The chemical problem at this site is a mixed surface. On ribonuclease P protein component 2 from Candidatus Micrarchaeota, helices display aromatic and aliphatic side chains beside charged ones, with a strand and loops nearby. A binder has to cover the nonpolar parts without stranding polar groups away from water. The binder here is a nanobody of 119 residues.

Target sequence: MIPTMREKRRYIHFKLECNRRLSETEAKDELYNAILSFLGELGFSKANPRLVEFNDNSGILMCCNPEVQRVKAALALVDKIKGENGCIRVLKVSGMIGKLQ

Starting nanobody: QVQLVESGGGLVQAGGSLRLSCAASGSILSFNVMGWYRQAPGKQRELVAAILTGGDIKYADSVKGRFTISRDNAKNTVYLQMNSLKPGDTAVYYCNLINIYDDGVESYWGQGTQVTVSS

This is the structural model for those sequences.
């Protein structure tokens, strides 16, 4: 297999499992707070997470490649969404468009 | 594919201490999260503490300053030192391990160990 170009970003495909349908702003707050809570200010800055797509409690979170595993860990630790029982399921991680059909 | 064996639960008076241990075996990835959750009757399960292979730690606000999580990566064992216990800490405590794969995660749970704090 020919190696692909080295990429600086990773895209985490996720689903919020909870009783509420969240707006994009609410989802961003939950995701960023989870990452900040676990990684701290420095870790958050290194990961530089950004919500790039969100619809129907599913979305894509972009972050810096070296931090992707720590970001996934932070998401996996979530057990409350908007104060109610819920979780964030990581479905897939990709390098973007050239990865899947 | 991962087995978790918890120990150290029991009955203790308020103000007392307990130390929980959880040994993991099976298909454990080098990059993982181990931790403790708890669930009291009629309440939602909640995270107590978690620790990443690299040493990053998260505590629930309700236990900060009283509980200390640690791990022995060589033994795949996580510990929870619980000091200054309160009746509100009474719950079943579950060990959790999360394997972090390249494109996903997989979570495993222990059977739970009862912690009862009497007033």
């Amino acid at each position: 297999m020919i190696p692909t170009m080295r990429e600086k970003r990773r895209y985490i495909h996720f689903k919020l499992e909870c009783n509420r349908r969240l707006s994009e702003t609410e989802a961003k707050d939950e995701l960023y707070n989870a990452i900040l809570s676990f990684l701290g200010e420095l870790g958050f800055s290194k990961a530089n997470p950004r919500l790039v797509e969100f619809n129907d409690n599913s979305g894509i979170l972009m972050c810096c490649n070296p931090e992707v595993q720590r970001v996934k860990a932070a998401l996996a630790l979530v057990d409350k969404i908007k104060g109610e029982n819920g979780c964030i399921r990581v479905l897939k991680v990709s390098g973007m468009i050239g990865k899947l059909q | 594919q991962v087995q978790l064996v918890e120990s150290g639960g029991g009955l203790v008076q308020a103000g007392g201490s307990l130390r929980l241990s959880c040994a993991a075996s099976g298909s454990i990835l080098s990059f993982n999260v181990m931790g403790w959750y708890r669930q009291a009757p009629g309440k939602q399960r909640e995270l107590v503490a978690a620790i990443l292979t690299g040493g990053d730690i998260k505590y629930a606000d309700s236990v900060k300053g009283r509980f200390t999580i640690s791990r022995d990566n060589a033994k795949n064992t996580v510990y929870l030192q619980m000091n200054s216990l309160k009746p509100g800490d009474t719950a079943v405590y579950y060990c959790n391990l999360i394997n972090i794969y390249d494109d996903g995660v997989e979570s495993y749970w222990g059977q739970g160990t009862q912690v009862t704090v009497s007033s």

Numbering is sequential along each chain and follows no antibody scheme. All structures and rankings are computed by comparing predicted interfaces, and none is measured. Each mutant is made from the running best and compared with it.

## G54E/S107H

In the starting nanobody, neither Gly54 in CDR2 nor Ser107 in CDR3 keeps a contact with the target. The mutant ranks higher and becomes the running best. Glu54 forms a salt bridge with the target's Arg70, while His107 only grazes its Ala76. Charge pairing is the likelier explanation, although the changes arrive together.

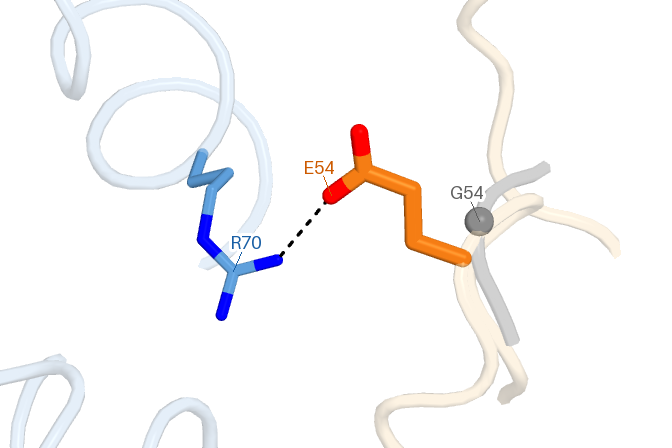
G54E and the target's Arg70, with the old side chain gray, the new one orange and target residues blue. In every panel, a dashed line is a polar contact in that particular model; some don't hold up in repeat predictions, and the text doesn't count them.

## E54N

This change swaps the glutamate paired with the target's Arg70 for a shorter, neutral amide. It ranks lower. Asn54 hardly reaches Arg70, and the binder's Phe31 and Leu52 lose their hold on that arginine too. Despite new contacts elsewhere, glutamate's charge or reach seems to be missed.

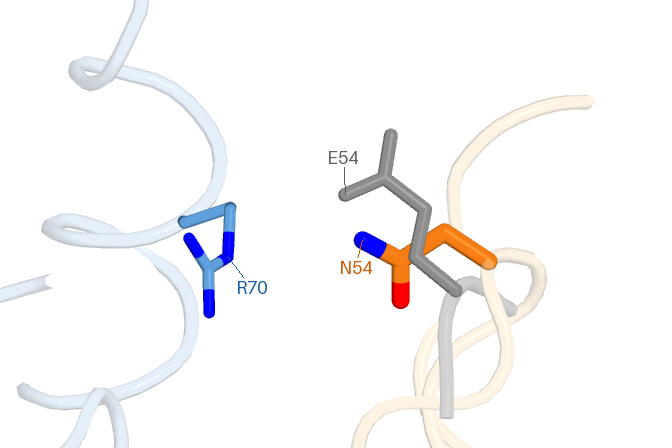
E54N beside the target's Arg70.

## L52P

The binder's Leu52, in CDR2, lies against the target's Phe38 and Arg70. Proline here ranks lower. It keeps Phe38 but leaves Arg70, and the Glu54 salt bridge disappears. Proline's constrained backbone may disturb how the loop presents its neighbouring side chains.

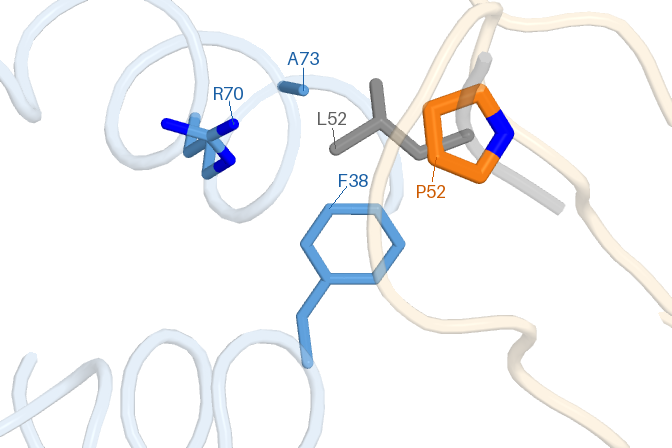
L52P with the target's Phe38, Arg70 and Ala73.

## I57L

Ile57 of CDR2 only brushes the target's Phe38. With its isomer leucine, the ranking is about the same. Leu57 is just as peripheral, so its branching probably matters little. The running best keeps isoleucine.

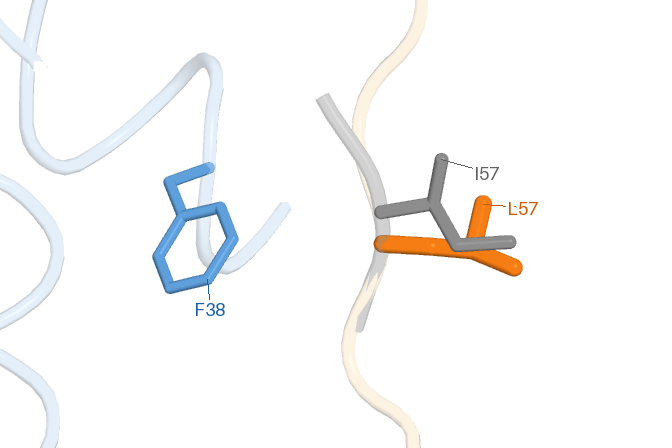
I57L near the target's Phe38.

## H107Y

The binder's His107 makes only glancing contact with the target's Ala76. Tyrosine ranks about level and is not carried forward. It rests against Ala76 and hydrogen-bonds to its backbone, so the contacts do not explain the lack of gain.

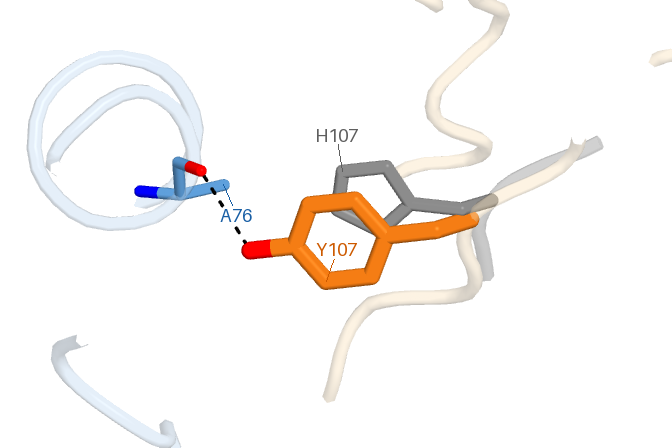
H107Y and the target's Ala76.

## D56T

Asp56 in CDR2 lies against the target's Phe38 and forms a salt bridge with Arg70. Threonine leaves the ranking essentially unchanged, and aspartate stays. Thr56 still meets Phe38 and now hydrogen-bonds to Arg70. A small polar group appears sufficient here, at least with Glu54 supplying a negative charge nearby.

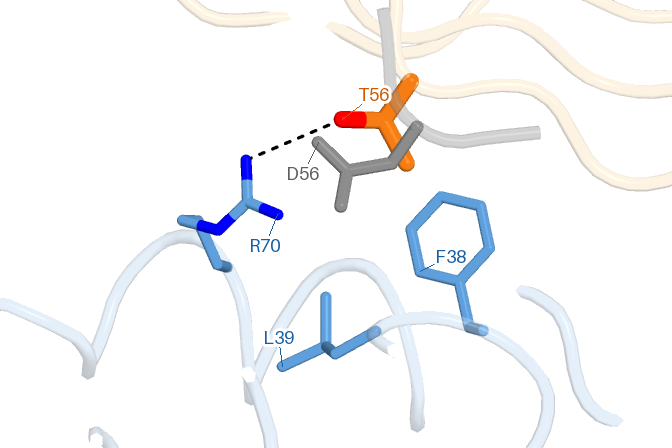
D56T with the target's Phe38, Leu39 and Arg70.

## L52N

Leu52, which touches the target's Phe38 and Arg70, becomes a polar residue of similar size. The mutant ranks higher and is the new running best. Asn52 keeps only Phe38, while the binder's Phe31 in CDR1 gains the target's Ala73. Removing leucine may let the surrounding residues settle more closely against the helix.

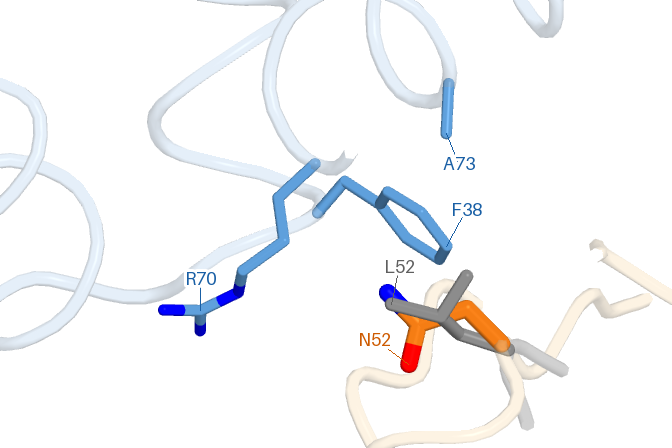
L52N among the target's Phe38, Arg70 and Ala73.

## V33M/K58L

Val33 in CDR1 sits against the target's Phe38, Ala73 and Leu77, and Lys58 in CDR2 lies along Phe38. This pair ranks far lower. Met33 keeps valine's partners and Leu58 adds Ser37 and Leu77, but in CDR3, Ile98 loses the target's Ala76 and Asp102 its backbone hydrogen bond to Lys72. Methionine may crowd the interface, or lysine's polar tip may be missed; this mutant cannot separate the two.

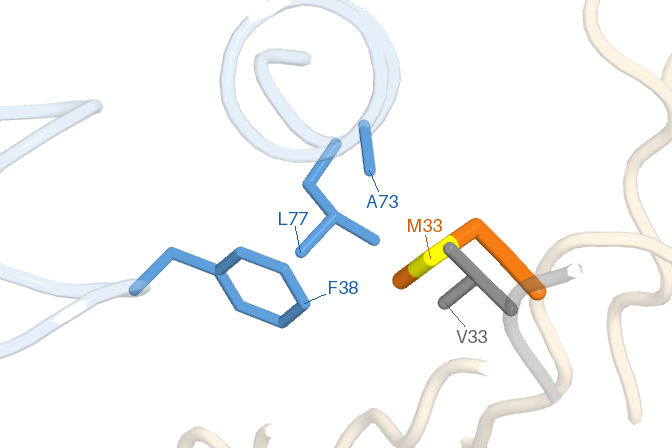
V33M with the target's Phe38, Ala73 and Leu77.

## N52L/K58L/N99D

The binder's Asn52 and Lys58 both contact the target's Phe38, whereas Asn99 in CDR3 has no lasting partner on the target. Together the changes rank lower. Leu52 regains Arg70 as Phe31 loses Ala73, Leu58 touches Ser37 and Phe38, and Asp99 stays out of contact. Undoing the earlier gain at position 52 could account for the drop, so the part played by K58L is uncertain.

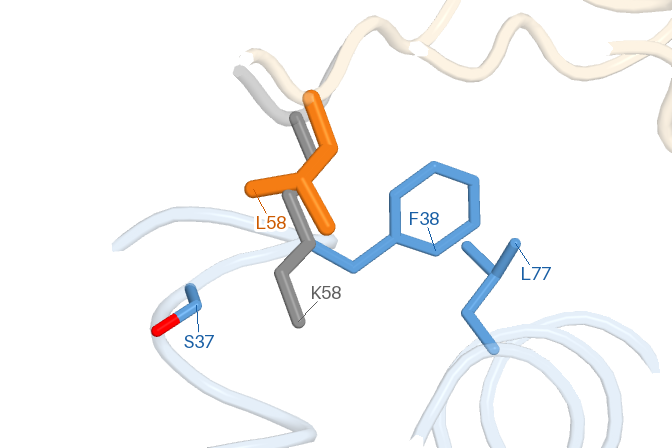
K58L with the target's Ser37, Phe38 and Leu77.

## E54Y/D102K

The binder's Glu54 lies along the target's Arg70 and pairs with its charge, while Asp102 makes a backbone hydrogen bond to Lys72. The result ranks lower. Tyr54 still rests on Arg70 without the salt bridge, and Lys102 preserves the backbone bond. Exchanging acids for a neutral ring and a positive charge plausibly suits this basic patch poorly, though either change could be responsible.

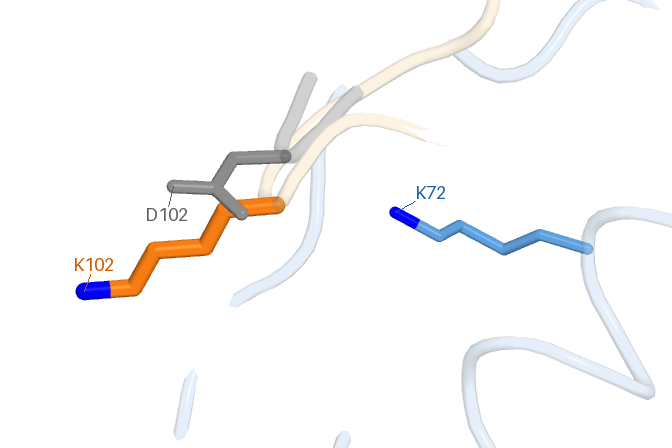
D102K beside the target's Lys72.

## E54M/D102G/G104L

Glu54 and Asp102 again give up their side chains, next to the target's Arg70 and Lys72, and Gly104 of CDR3, which skims Val90, becomes leucine. The ranking hardly moves, and none of the changes is kept. Met54 lies along Arg70, Gly102 retains the backbone bond, and Leu104 just reaches Lys72. The binder's Asp103 also gains a hydrogen bond to the target's Val93 backbone. The salt bridge at 54 thus seems dispensable when other changes compensate.

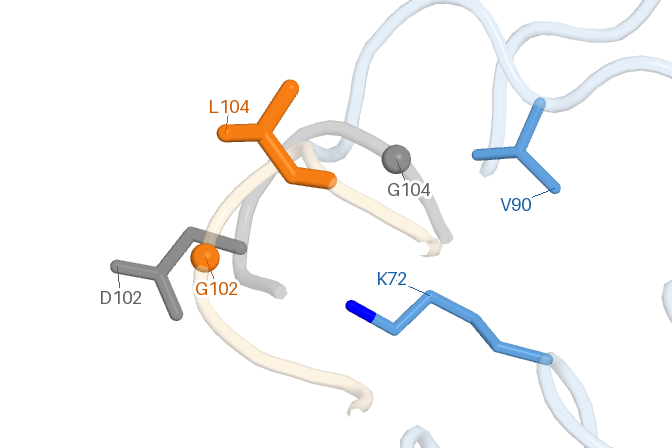
D102G/G104L with the target's Lys72 and Val90.

## D56W/D103W

The binder's Asp56 engages the target's Phe38 and Arg70, and Asp103 lightly touches Lys72, Val90 and Leu91. With tryptophan at both positions, the mutant ranks far lower. Trp56 covers Phe38 and Leu39 but has no bond to Arg70, Trp103 makes only faint contacts, and the binder's Val33 loses Ala73. Added bulk and lost polar pairing are both plausible causes, and neither site can be singled out.

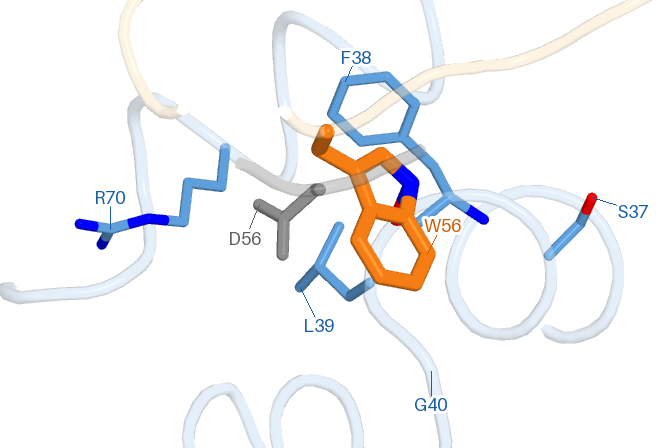
D56W with the target's Ser37, Phe38, Leu39, Gly40 and Arg70.

## I98S/Y101T/D102N

In CDR3, Ile98 rests on the target's Ala76 and Leu77, while Tyr101 and Asp102 make backbone hydrogen bonds to Lys72. The mutant ranks about the same and is set aside. Its pose shifts: Thr101 and Asn102 pair with the backbone of the target's Val90, and Asn102 also reaches Arg89 and Leu91. Ser98 falls out of contact, and the binder's Phe31 leaves Gln69, Arg70 and Ala73. The new backbone pairing may roughly offset the lost helix contacts.

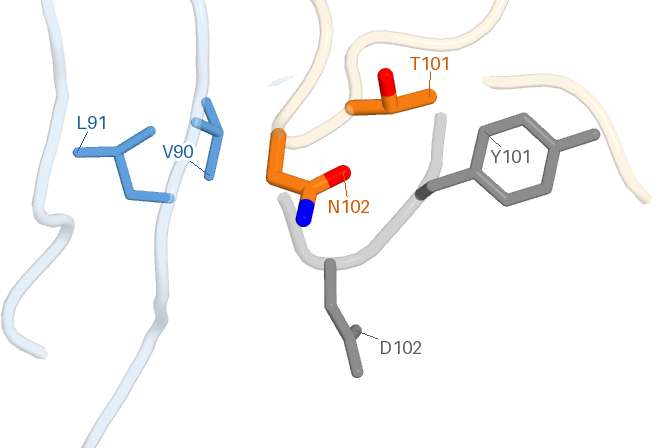
Y101T/D102N with the target's Val90 and Leu91, the old binder laid onto the new pose.

## N52M/E54Q

The binder's Asn52 touches the target's Phe38, and Glu54 is paired with Arg70. These changes rank lower. Met52 spreads across Phe38, Gln69, Arg70 and Ala73, while Phe31 loses the latter two. Gln54 stays against Arg70 without a salt bridge. Methionine may take space that Phe31 uses better, though the missing charge could also contribute.

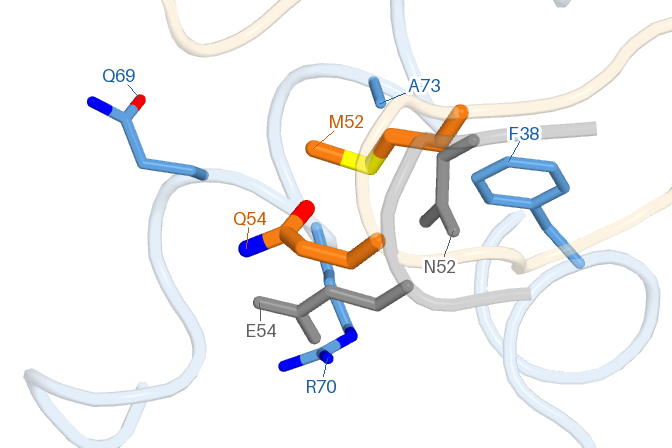
N52M/E54Q with the target's Phe38, Gln69, Arg70 and Ala73.

## N52T/K58L

Both Asn52 and Lys58 of the binder lie against the target's Phe38. Threonine and leucine in their places rank far lower. Both still touch Phe38, but the binder's Phe31 comes away from Gln69, Arg70 and Ala73. Leu58 has now accompanied a drop each time it appears, which makes it suspect, although threonine's branching could also unsettle the loop.

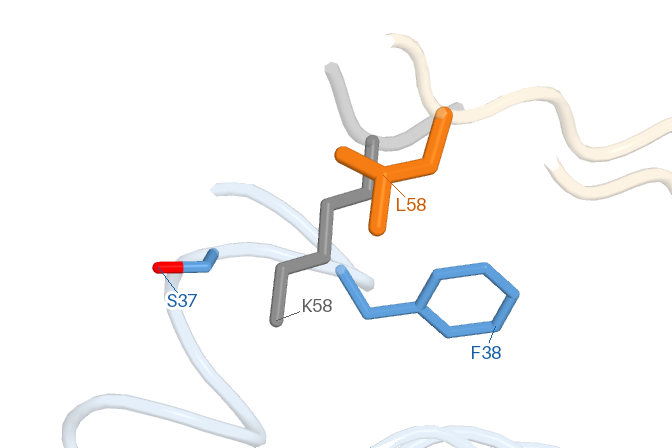
K58L beside the target's Ser37 and Phe38.

## N52S/Y101G/V105I

The binder's Asn52 meets the target's Phe38, Tyr101 bonds through its backbone to Lys72, and Val105 in CDR3 rests on Ala76. This mutant ranks higher and becomes the running best. Ser52 and Gly101 preserve the old contacts, while Ile105 extends to Lys72 and Val90 as well as Ala76. The binder's Lys58 gains a hydrogen bond to the target's Leu77 backbone, though the Glu54 salt bridge and some packing by Val33 and Ile98 are lost. Fuller packing at 105 is a plausible reason, but no change is tested alone.

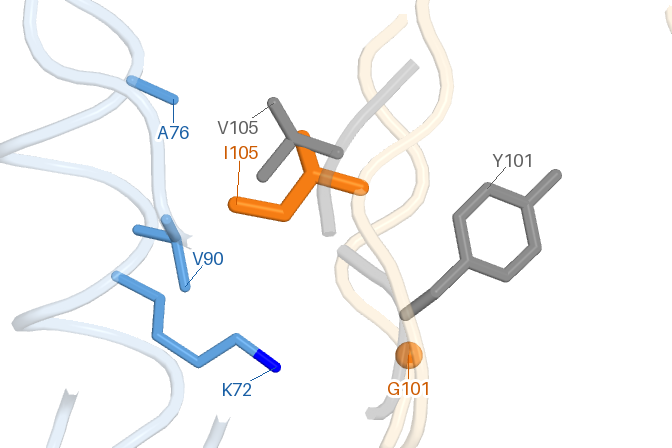
Y101G/V105I with the target's Lys72, Ala76 and Val90.

## The resulting design

The best design overall carries L52S/G54E/Y101G/V105I/S107H. It ranks far higher than the start, and its interface is predicted with confidence.

Final nanobody: QVQLVESGGGLVQAGGSLRLSCAASGSILSFNVMGWYRQAPGKQRELVAAISTEGDIKYADSVKGRFTISRDNAKNTVYLQMNSLKPGDTAVYYCNLINIGDDGIEHYWGQGTQVTVSS

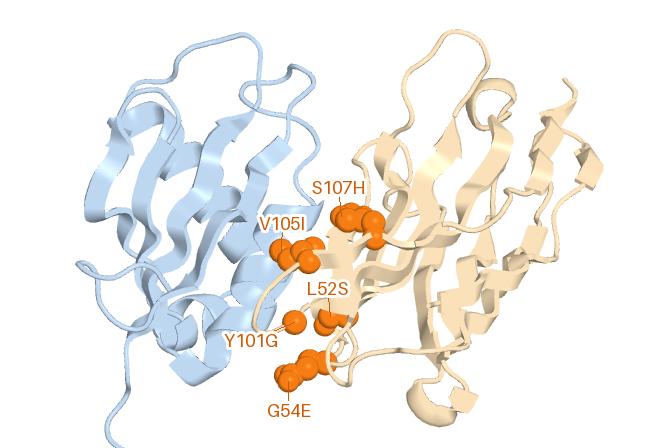
The whole final complex, with the target pale blue, the binder pale orange and side chains that differ from the start as orange spheres.

## What the target wants

The predictions favor nonpolar cover for the target's helix from Gln69 to Leu77. The binder's Phe31 and Ile100 lie over the Gln69 to Ala73 stretch, Val33 and Ala50 meet Leu77, and Ile105 spans Lys72, Ala76 and Val90. Backbone hydrogen bonds from binder positions 100 and 101 hold Gln69 and Lys72, and 101 needs no side chain for this.

Around the target's Phe38 and Arg70, the predictions favor a polar CDR2. That means asparagine or serine at 52, aspartate or threonine at 56, and lysine at 58, whose chain lies on Phe38 while its tip can hydrogen-bond. Glutamate is the best-supported choice at 54, although its salt bridge is absent from the final model.

The rankings argue against proline or leucine at 52 and asparagine at 54. Less certainly, because they appear only in combinations, they also disfavor methionine at 33, methionine or threonine at 52, leucine at 58, lysine at 102, and tryptophans at 56 and 103. A larger side chain that touches more of this target does not reliably improve predicted binding, especially when its neighbours lose their own contacts.